The target was subunit EIIB of a Fusobacterium PTS transporter: MKDTEKRGRLSSFFKSFSDKIQGKEAPKKIDTSKMSDDDFCELVIKELGGFENLILVDSCITRLRIEVKETEKINSEKIEALGSEGIIKVGENRLQIIFGDKAALIEKHYNKIKKDIEERLHHHSK

The starting design was an 87-residue minibinder: QLRLYINFEENVDFFENPSYSEEEKLSFANFIIEQAREVNSEEGIMEVARLILSGEGDEEYESLSPLEQAQFRFFRRMFRFLRRIAQ

In silico complex, binder last:
Amino acid sequence: MKDTEKRGRLSSFFKSFSDKIQGKEAPKKIDTSKMSDDDFCELVIKELGGFENLILVDSCITRLRIEVKETEKINSEKIEALGSEGIIKVGENRLQIIFGDKAALIEKHYNKIKKDIEERLHHHSK
Amino acid sequence: QLRLYINFEENVDFFENPSYSEEEKLSFANFIIEQAREVNSEEGIMEVARLILSGEGDEEYESLSPLEQAQFRFFRRMFRFLRRIAQ
């Protein structure tokens, strides 16, 4: 009796948890094979709420680590459709997005945008 | 609206990765527990933690699907982390 109760408990727990966190239909993947890397990265940044929403961006192995101003500006359905294997919250405004080998590419593109904006502001200061 | 989701196999090593602070690990663990509380009682979550940490859950492990086994391994590492920081 005790063994039967214990045996069903884990499977029941894992099913209810899966239905909660992954229970909606996954969005259909977007075909990015015809996008340039720059266009892909720009779309990812747009769906994270745009450059202005991003406070910190770096990458570690397969993860893009971000801090954002407003998490509600993130289009997580589109991020998943663009190939992310997970979006997890690790702080109030801190997220980690699993993008595999694309994580470093996105960080690099973000840094290019940041430097370009800083150079334009410096050049056009009056 | 923010849709959170997890590939458990890709995240099994998160709690043991020294690149993440204890604050980041605790925040992730708290997120997971908050999601679990929406569909399980506190007593049920504590019983699952007890089964996994004591080894009593190992009997059920072999009957779990591959996806459930990945969840088992993820939760085991998370509960071990939570036990460690509670001491």
């Amino acid at each position: 009796m005790k063994d039967t109760e214990k045996r069903g408990r884990l499977s029941s727990f894992f099913k209810s948890f899966s239905d909660k966190i992954q229970g909606k239909e996954a969005p259909k993947k977007i075909d990015t094979s015809k996008m340039s890397d720059d266009d892909f990265c720009e779309l990812v940044i747009k769906e994270l709420g745009g450059f202005e929403n991003l406070i910190l961006v770096d990458s570690c192995i397969t993860r893009l680590r971000i801090e954002v101003k407003e998490t509600e500006k993130i289009n997580s359905e589109k991020i998943e459709a663009l190939g992310s294997e997970g979006i997890i919250k690790v702080g109030e405004n801190r997220l980690q997005i699993i993008f595999g080998d694309k994580a470093a590419l996105i960080e690099k593109h973000y840094n290019k945008i940041k430097k370009d904006i800083e150079e334009r502001l410096h050049h056009h200061s009056k | 609206q923010l849709r959170l989701y997890i590939n458990f196999e890709e995240n099994v090593d998160f709690f043991e990765n020294p690149s993440y602070s204890e604050e980041e690990k605790l925040s992730f663990a708290n997120f997971i527990i908050e999601q679990a509380r929406e569909v399980n009682s506190e007593e049920g979550i504590m019983e699952v933690a007890r089964l996994i940490l004591s080894g009593e859950g190992d009997e059920e492990y072999e009957s779990l699907s591959p996806l459930e086994q990945a969840q088992f391994r993820f939760f085991r590492r998370m509960f071990r982390f939570l036990r460690r920081i509670a001491q």

The site had two main parts. A target helix presented hydrophobic Leu10, Phe13, Phe14, Phe17 and Ile21 to the binder's helices, while the target strand from Glu85 to Val90 paired with the binder's N-terminal loop. All structures and outcomes here were computed, and no affinity was measured.

## Design 1: positions 6 and 60

Changing binder isoleucine 6 to methionine and glutamate 60 to aspartate was predicted to leave binding about the same. Met6 kept target Ile88 and added Ile21, while the shorter Asp60 lost backbone hydrogen bonds to target Leu10 and Ser11. Gain and loss may have cancelled, and the starting design remained the running best.

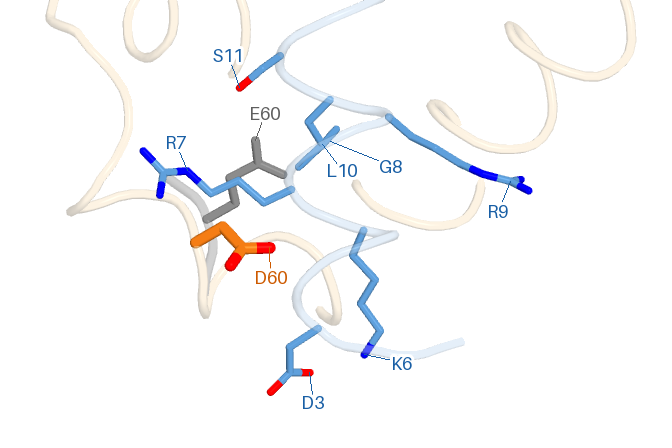
Glutamate 60 to aspartate near target Arg7, Leu10 and Ser11, with the old side chain gray, the new one orange and the target blue. Only one of the repeated predictions is pictured each time, with dashes for its possible hydrogen bonds; a bond that most other predictions lack is treated as absent in the text.

## Design 2: positions 2 and 4

Leucine 2 to arginine with leucine 4 to aspartate was predicted to impair binding severely. The leucines had rested on target Ile74 and Ile87, and the variant could not be placed reliably. Charges probably suited these hydrophobic partners poorly.

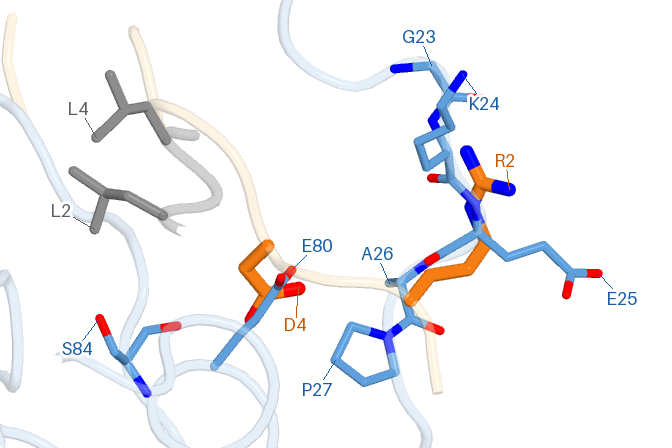
Leucine 2 to arginine and leucine 4 to aspartate, laid onto the earlier pose near target Lys24, Pro27 and Glu80.

## Design 3: positions 11 and 68

Mutating asparagine 11 to tryptophan and glutamate 68 to phenylalanine was predicted to impair binding. Hydrogen bonds to target Arg63 and Ser11 gave way to aromatic packing, with Trp11 reaching target Phe17, Ile21 and Ile88. Binder Leu2 and Arg3 also lost their contacts, perhaps outweighing the new packing.

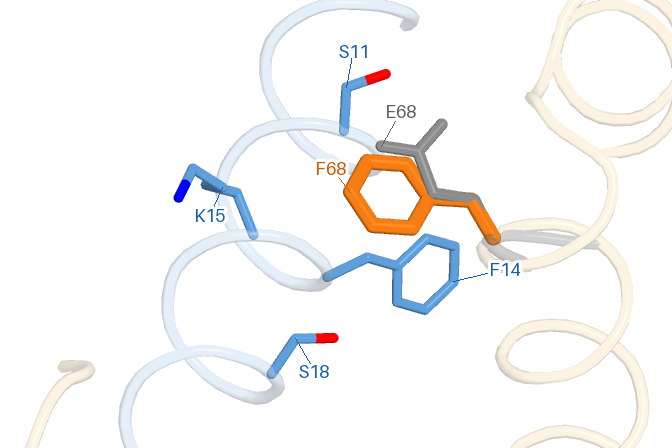
Glutamate 68 to phenylalanine near target Phe14 and Lys15, with the old binder laid onto the new pose.

## Design 4: positions 6 and 60

Isoleucine 6 to asparagine and glutamate 60 to tryptophan were together predicted to impair binding. Polar Asn6 made no lasting contact where isoleucine had covered target Ile88. Trp60 lay along target Lys6, Arg7 and Leu10 without glutamate's hydrogen bonds. The pose shifted, and binder Leu2 and Arg3 again let go.

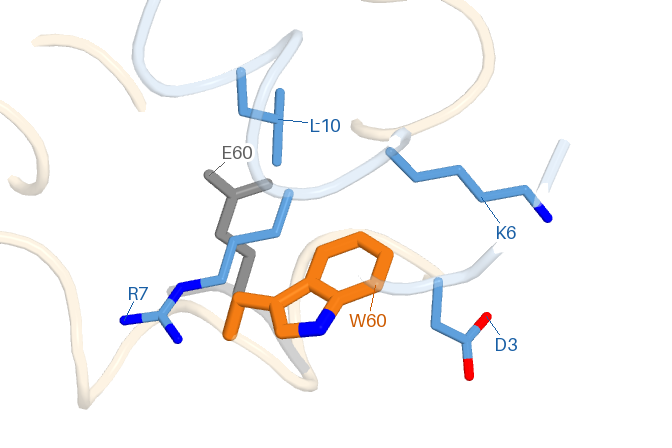
Glutamate 60 to tryptophan near target Lys6, Arg7 and Leu10, with the old binder laid onto the new pose.

## Design 5: positions 5 and 6

With tyrosine 5 changed to histidine and isoleucine 6 to glutamate, binding was predicted to be greatly impaired. No trustworthy pose emerged. Tyr5 had lain along the target strand, hydrogen-bonding to Ser84 and the Ile87 backbone. A smaller ring there, or a charge beside target Ile88, could have unsettled the pairing.

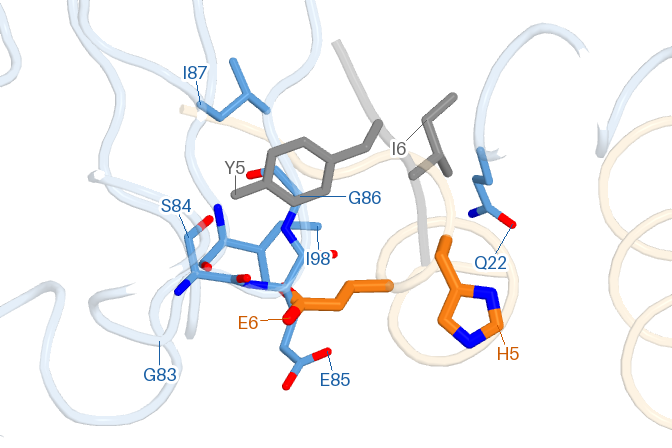
Tyrosine 5 to histidine and isoleucine 6 to glutamate, laid onto the earlier pose near target Ser84, Glu85 and Ile87.

## Design 6: positions 68 and 71

Glutamate 68 to asparagine plus glutamine 71 to tryptophan was predicted to impair binding. Hydrogen bonds to target Ser11 and Ser18 disappeared. Trp71 spread onto target Phe17 and Ile21, but binder Phe8 and Gln35 lost Phe17, suggesting that the large ring crowded them out.

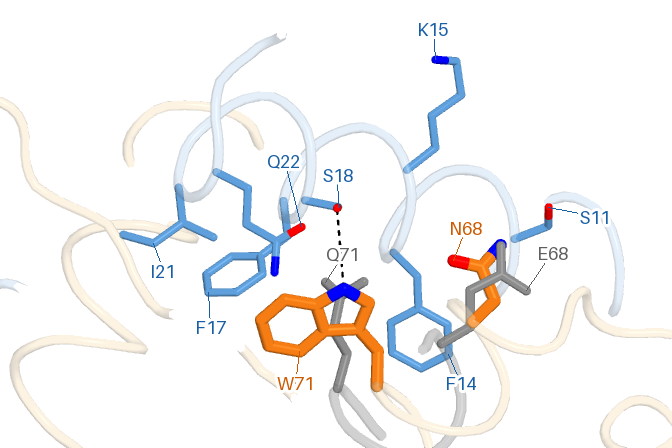
Glutamine 71 to tryptophan and glutamate 68 to asparagine near target Ser11, Phe14, Phe17 and Ser18.

## Design 7: positions 4 and 71

Changing leucine 4 to tyrosine and glutamine 71 to methionine was predicted to improve binding greatly. Leucine had touched only target Ile87, whereas Tyr4 also covered Ile88, Lys89 and Leu95. Met71 gave up the hydrogen bond to target Ser18 but added Phe17 to its Phe14 contact, plausibly fitting where tryptophan had been too bulky. Either mutation could have contributed, and both entered the new running best.

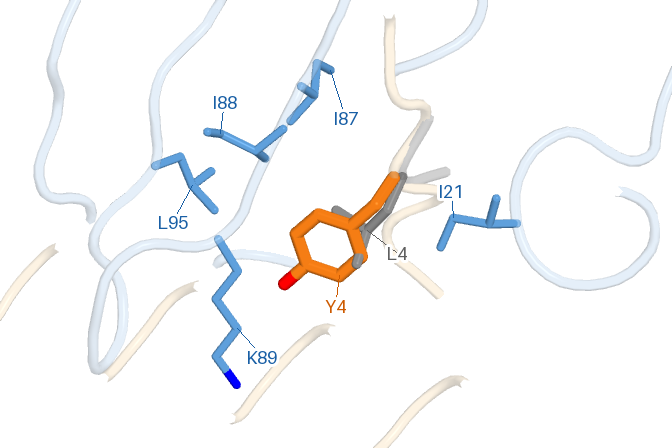
Leucine 4 to tyrosine near target Ile87, Ile88, Lys89 and Leu95.

## Design 8: positions 2 and 36

Leucine 2 to proline with alanine 36 to methionine was predicted to impair binding sharply. Pro2 kept target Thr71 and Ile74 but lost Leu95, and Met36 met the same target Phe13 and Phe17 as alanine. These modest differences did not explain so large a drop, though loop stiffening or crowding was possible.

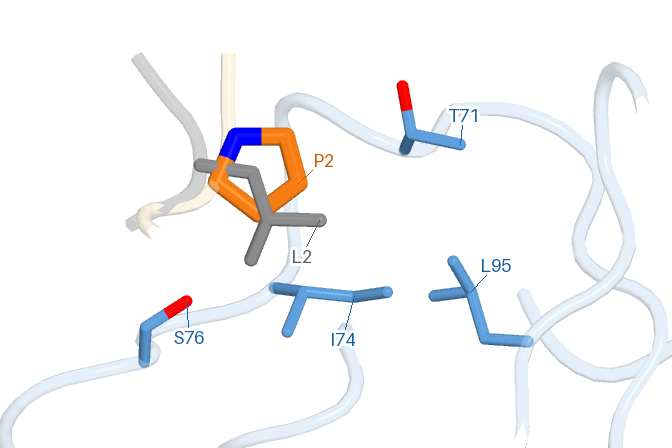
Leucine 2 to proline near target Thr71, Ile74 and Leu95.

## Design 9: positions 56 and 75

Mutating glutamate 56 to tryptophan and phenylalanine 75 to tyrosine was predicted to impair binding. Trp56 exchanged a salt bridge with target Lys6 for packing against Lys6, Arg7 and Leu10. Tyr75 kept target Phe13, Phe14 and Phe17, but may have paid for placing a hydroxyl among these nonpolar rings.

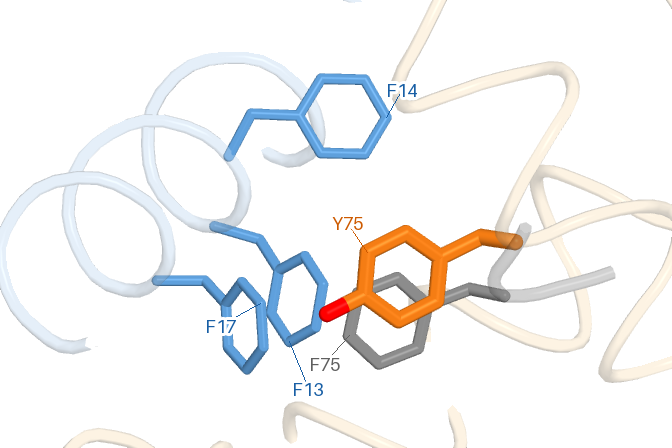
Phenylalanine 75 to tyrosine near target Phe13, Phe14 and Phe17.

## Design 10: positions 10 and 31

Glutamate 10 to alanine and phenylalanine 31 to leucine were together predicted to improve binding. Position 10 left target Arg63 and Ile98 for Glu85, while position 31 moved from target Ile21 and Lys89 to Ile88 and Gln96. Binder Asn7 regained its backbone pairing with target Glu85, and binder Asn11 bonded there too. Smaller side chains, and one less negative charge, may have let the strand settle closer. This design became the running best.

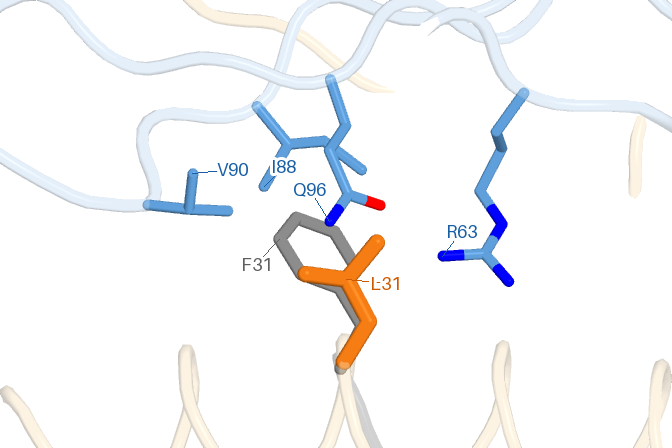
Phenylalanine 31 to leucine near target Ile88 and Gln96, with the old binder laid onto the new pose.

## Design 11: positions 3 and 10

Changing arginine 3 to glutamine and alanine 10 to lysine was predicted to impair binding. Gln3 gained a hydrogen bond to target Lys24 but lost the salt bridge with target Glu80, a likely cost. Lys10 touched target Glu85, as alanine had, without forming a replacement ion pair.

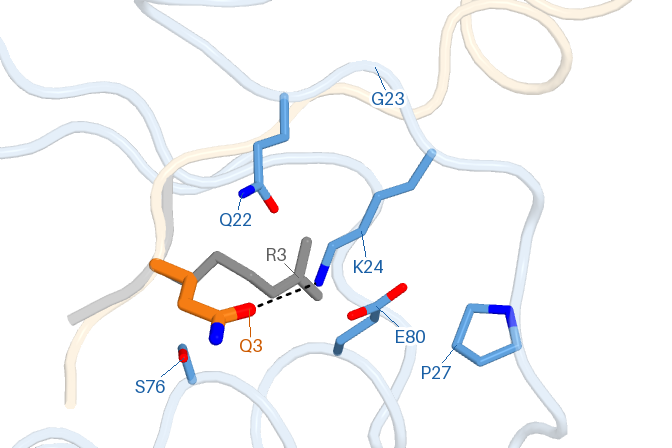
Arginine 3 to glutamine near target Lys24, Ser76 and Glu80.

## Design 12: positions 24 and 35

Binding was predicted to be impaired by glutamate 24 to tryptophan with glutamine 35 to alanine. Trp24 added target Cys60 and Arg63 to its Ile61 contact. Gln35, however, had linked the target's helix and strand, hydrogen-bonding to Lys20 and the Lys89 backbone. Alanine only grazed target Phe17 and Ile21, probably leaving a gap.

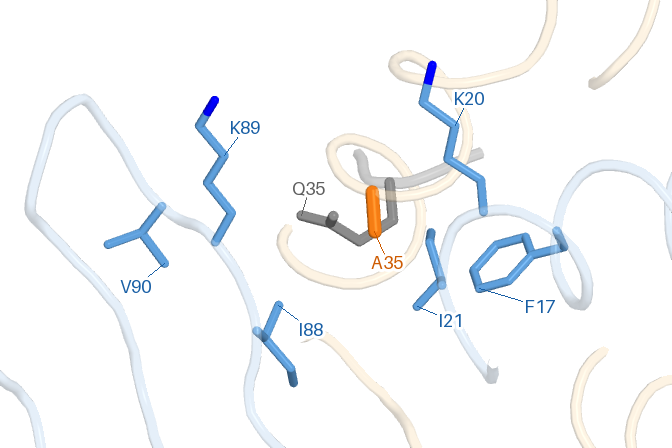
Glutamine 35 to alanine near target Phe17, Lys20, Ile21 and Lys89.

## Design 13: positions 35 and 48

Glutamine 35 to tyrosine plus valine 48 to isoleucine was predicted to impair binding. Tyr35 preserved glutamine's packing but neither hydrogen bond, while Ile48 added target Arg9 to Leu10 and Phe13. Alongside the alanine variant, this suggested that glutamine's amide mattered, though neither design isolated it.

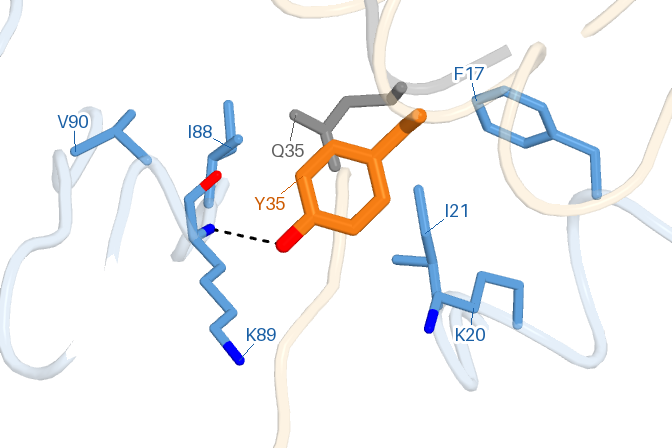
Glutamine 35 to tyrosine near target Lys20, Ile21, Ile88 and Lys89.

## Design 14: positions 31 and 67

Mutating leucine 31 to isoleucine and leucine 67 to lysine was predicted to impair binding. Ile31, branched nearer the backbone, kept target Ile88 but missed Gln96. Lys67 made no stable contact where leucine had leaned on target Gln22. Either loss could have been responsible.

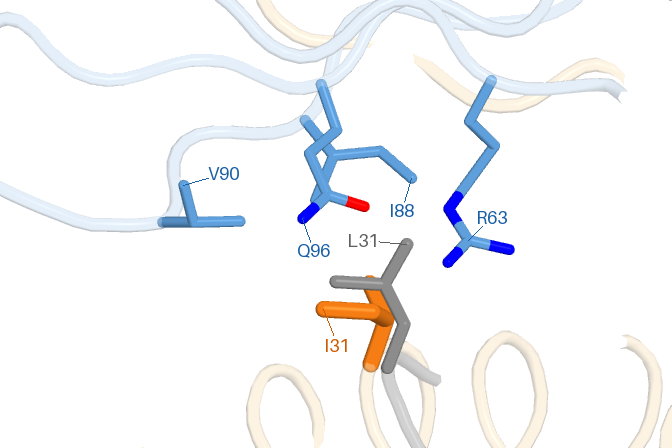
Leucine 31 to isoleucine near target Ile88 and Gln96.

## Design 15: positions 32 and 51

Isoleucine 32 to leucine with leucine 51 to arginine was predicted to impair binding. Leu32 only brushed target Phe17, against which isoleucine had packed. Arg51 gained a hydrogen bond to the target Lys6 backbone but left target Leu10 and approached target Arg9, probably incurring repulsion.

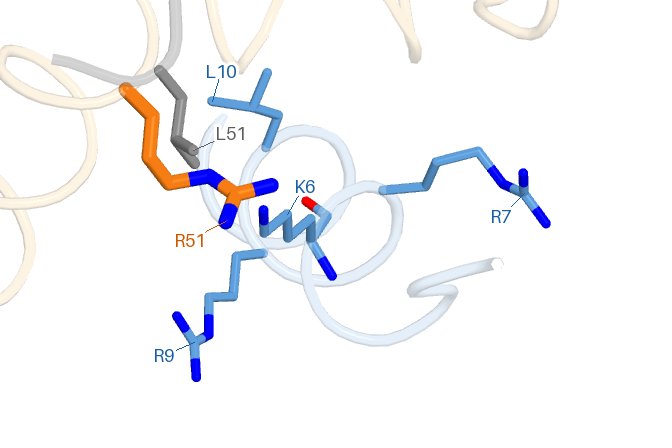
Leucine 51 to arginine near target Lys6, Arg9 and Leu10.

## Design 16: positions 31 and 71

Returning leucine 31 to phenylalanine and methionine 71 to glutamine was predicted to impair binding heavily. Phe31 traded target Gln96 for Ile21 and Lys89, while Gln71 bonded to the target Phe14 backbone but lost Phe17. Since Tyr4 and Ala10 were still present, at least one of the two replaced residues evidently mattered.

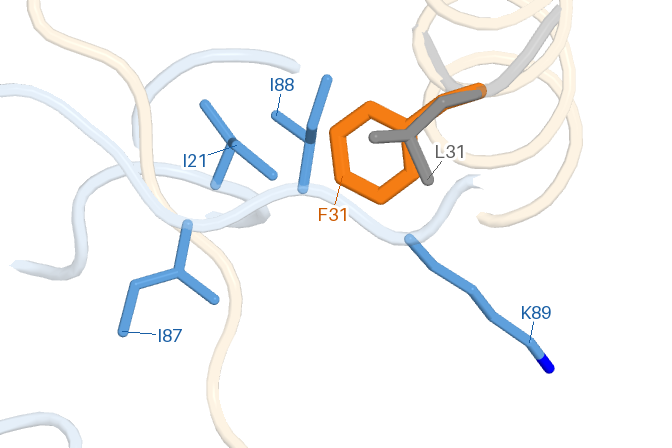
Leucine 31 to phenylalanine near target Ile21, Ile88 and Lys89, with the old binder laid onto the new pose.

## The final design

The best overall was design 10: QLRYYINFEANVDFFENPSYSEEEKLSFANLIIEQAREVNSEEGIMEVARLILSGEGDEEYESLSPLEQAMFRFFRRMFRFLRRIAQ

It carried Tyr4, Ala10, Leu31 and Met71, had a confidently modelled interface, and was predicted to bind far better than the start.

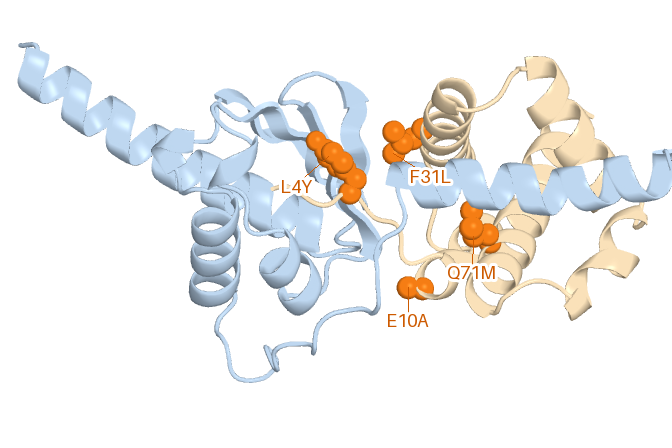
The final complex, with the target pale blue, the binder pale orange and side chains differing from the start as orange spheres.

Because mutations came in pairs, individual preferences remained inferences. Against the target helix, the predictions favored close-fitting nonpolar side chains: binder Ile32, Ala36, Met71 and Phe75 around target Phe13, Phe14 and Phe17, and binder Val48 and Leu51 over target Leu10.

Along the target strand and nearby Ile74, they favored hydrophobic residues at binder positions 2 and 6, tyrosines at 4 and 5, alanine at 10 and leucine at 31. The favored polar residues had specific partners: binder Arg3 with target Glu80, and binder Gln35 with target Lys20 and the Lys89 backbone.

The predictions argued against charges at the loop's hydrophobic positions, positive charge beside target Arg9, and bulky rings that added packing at the expense of hydrogen bonds or salt bridges.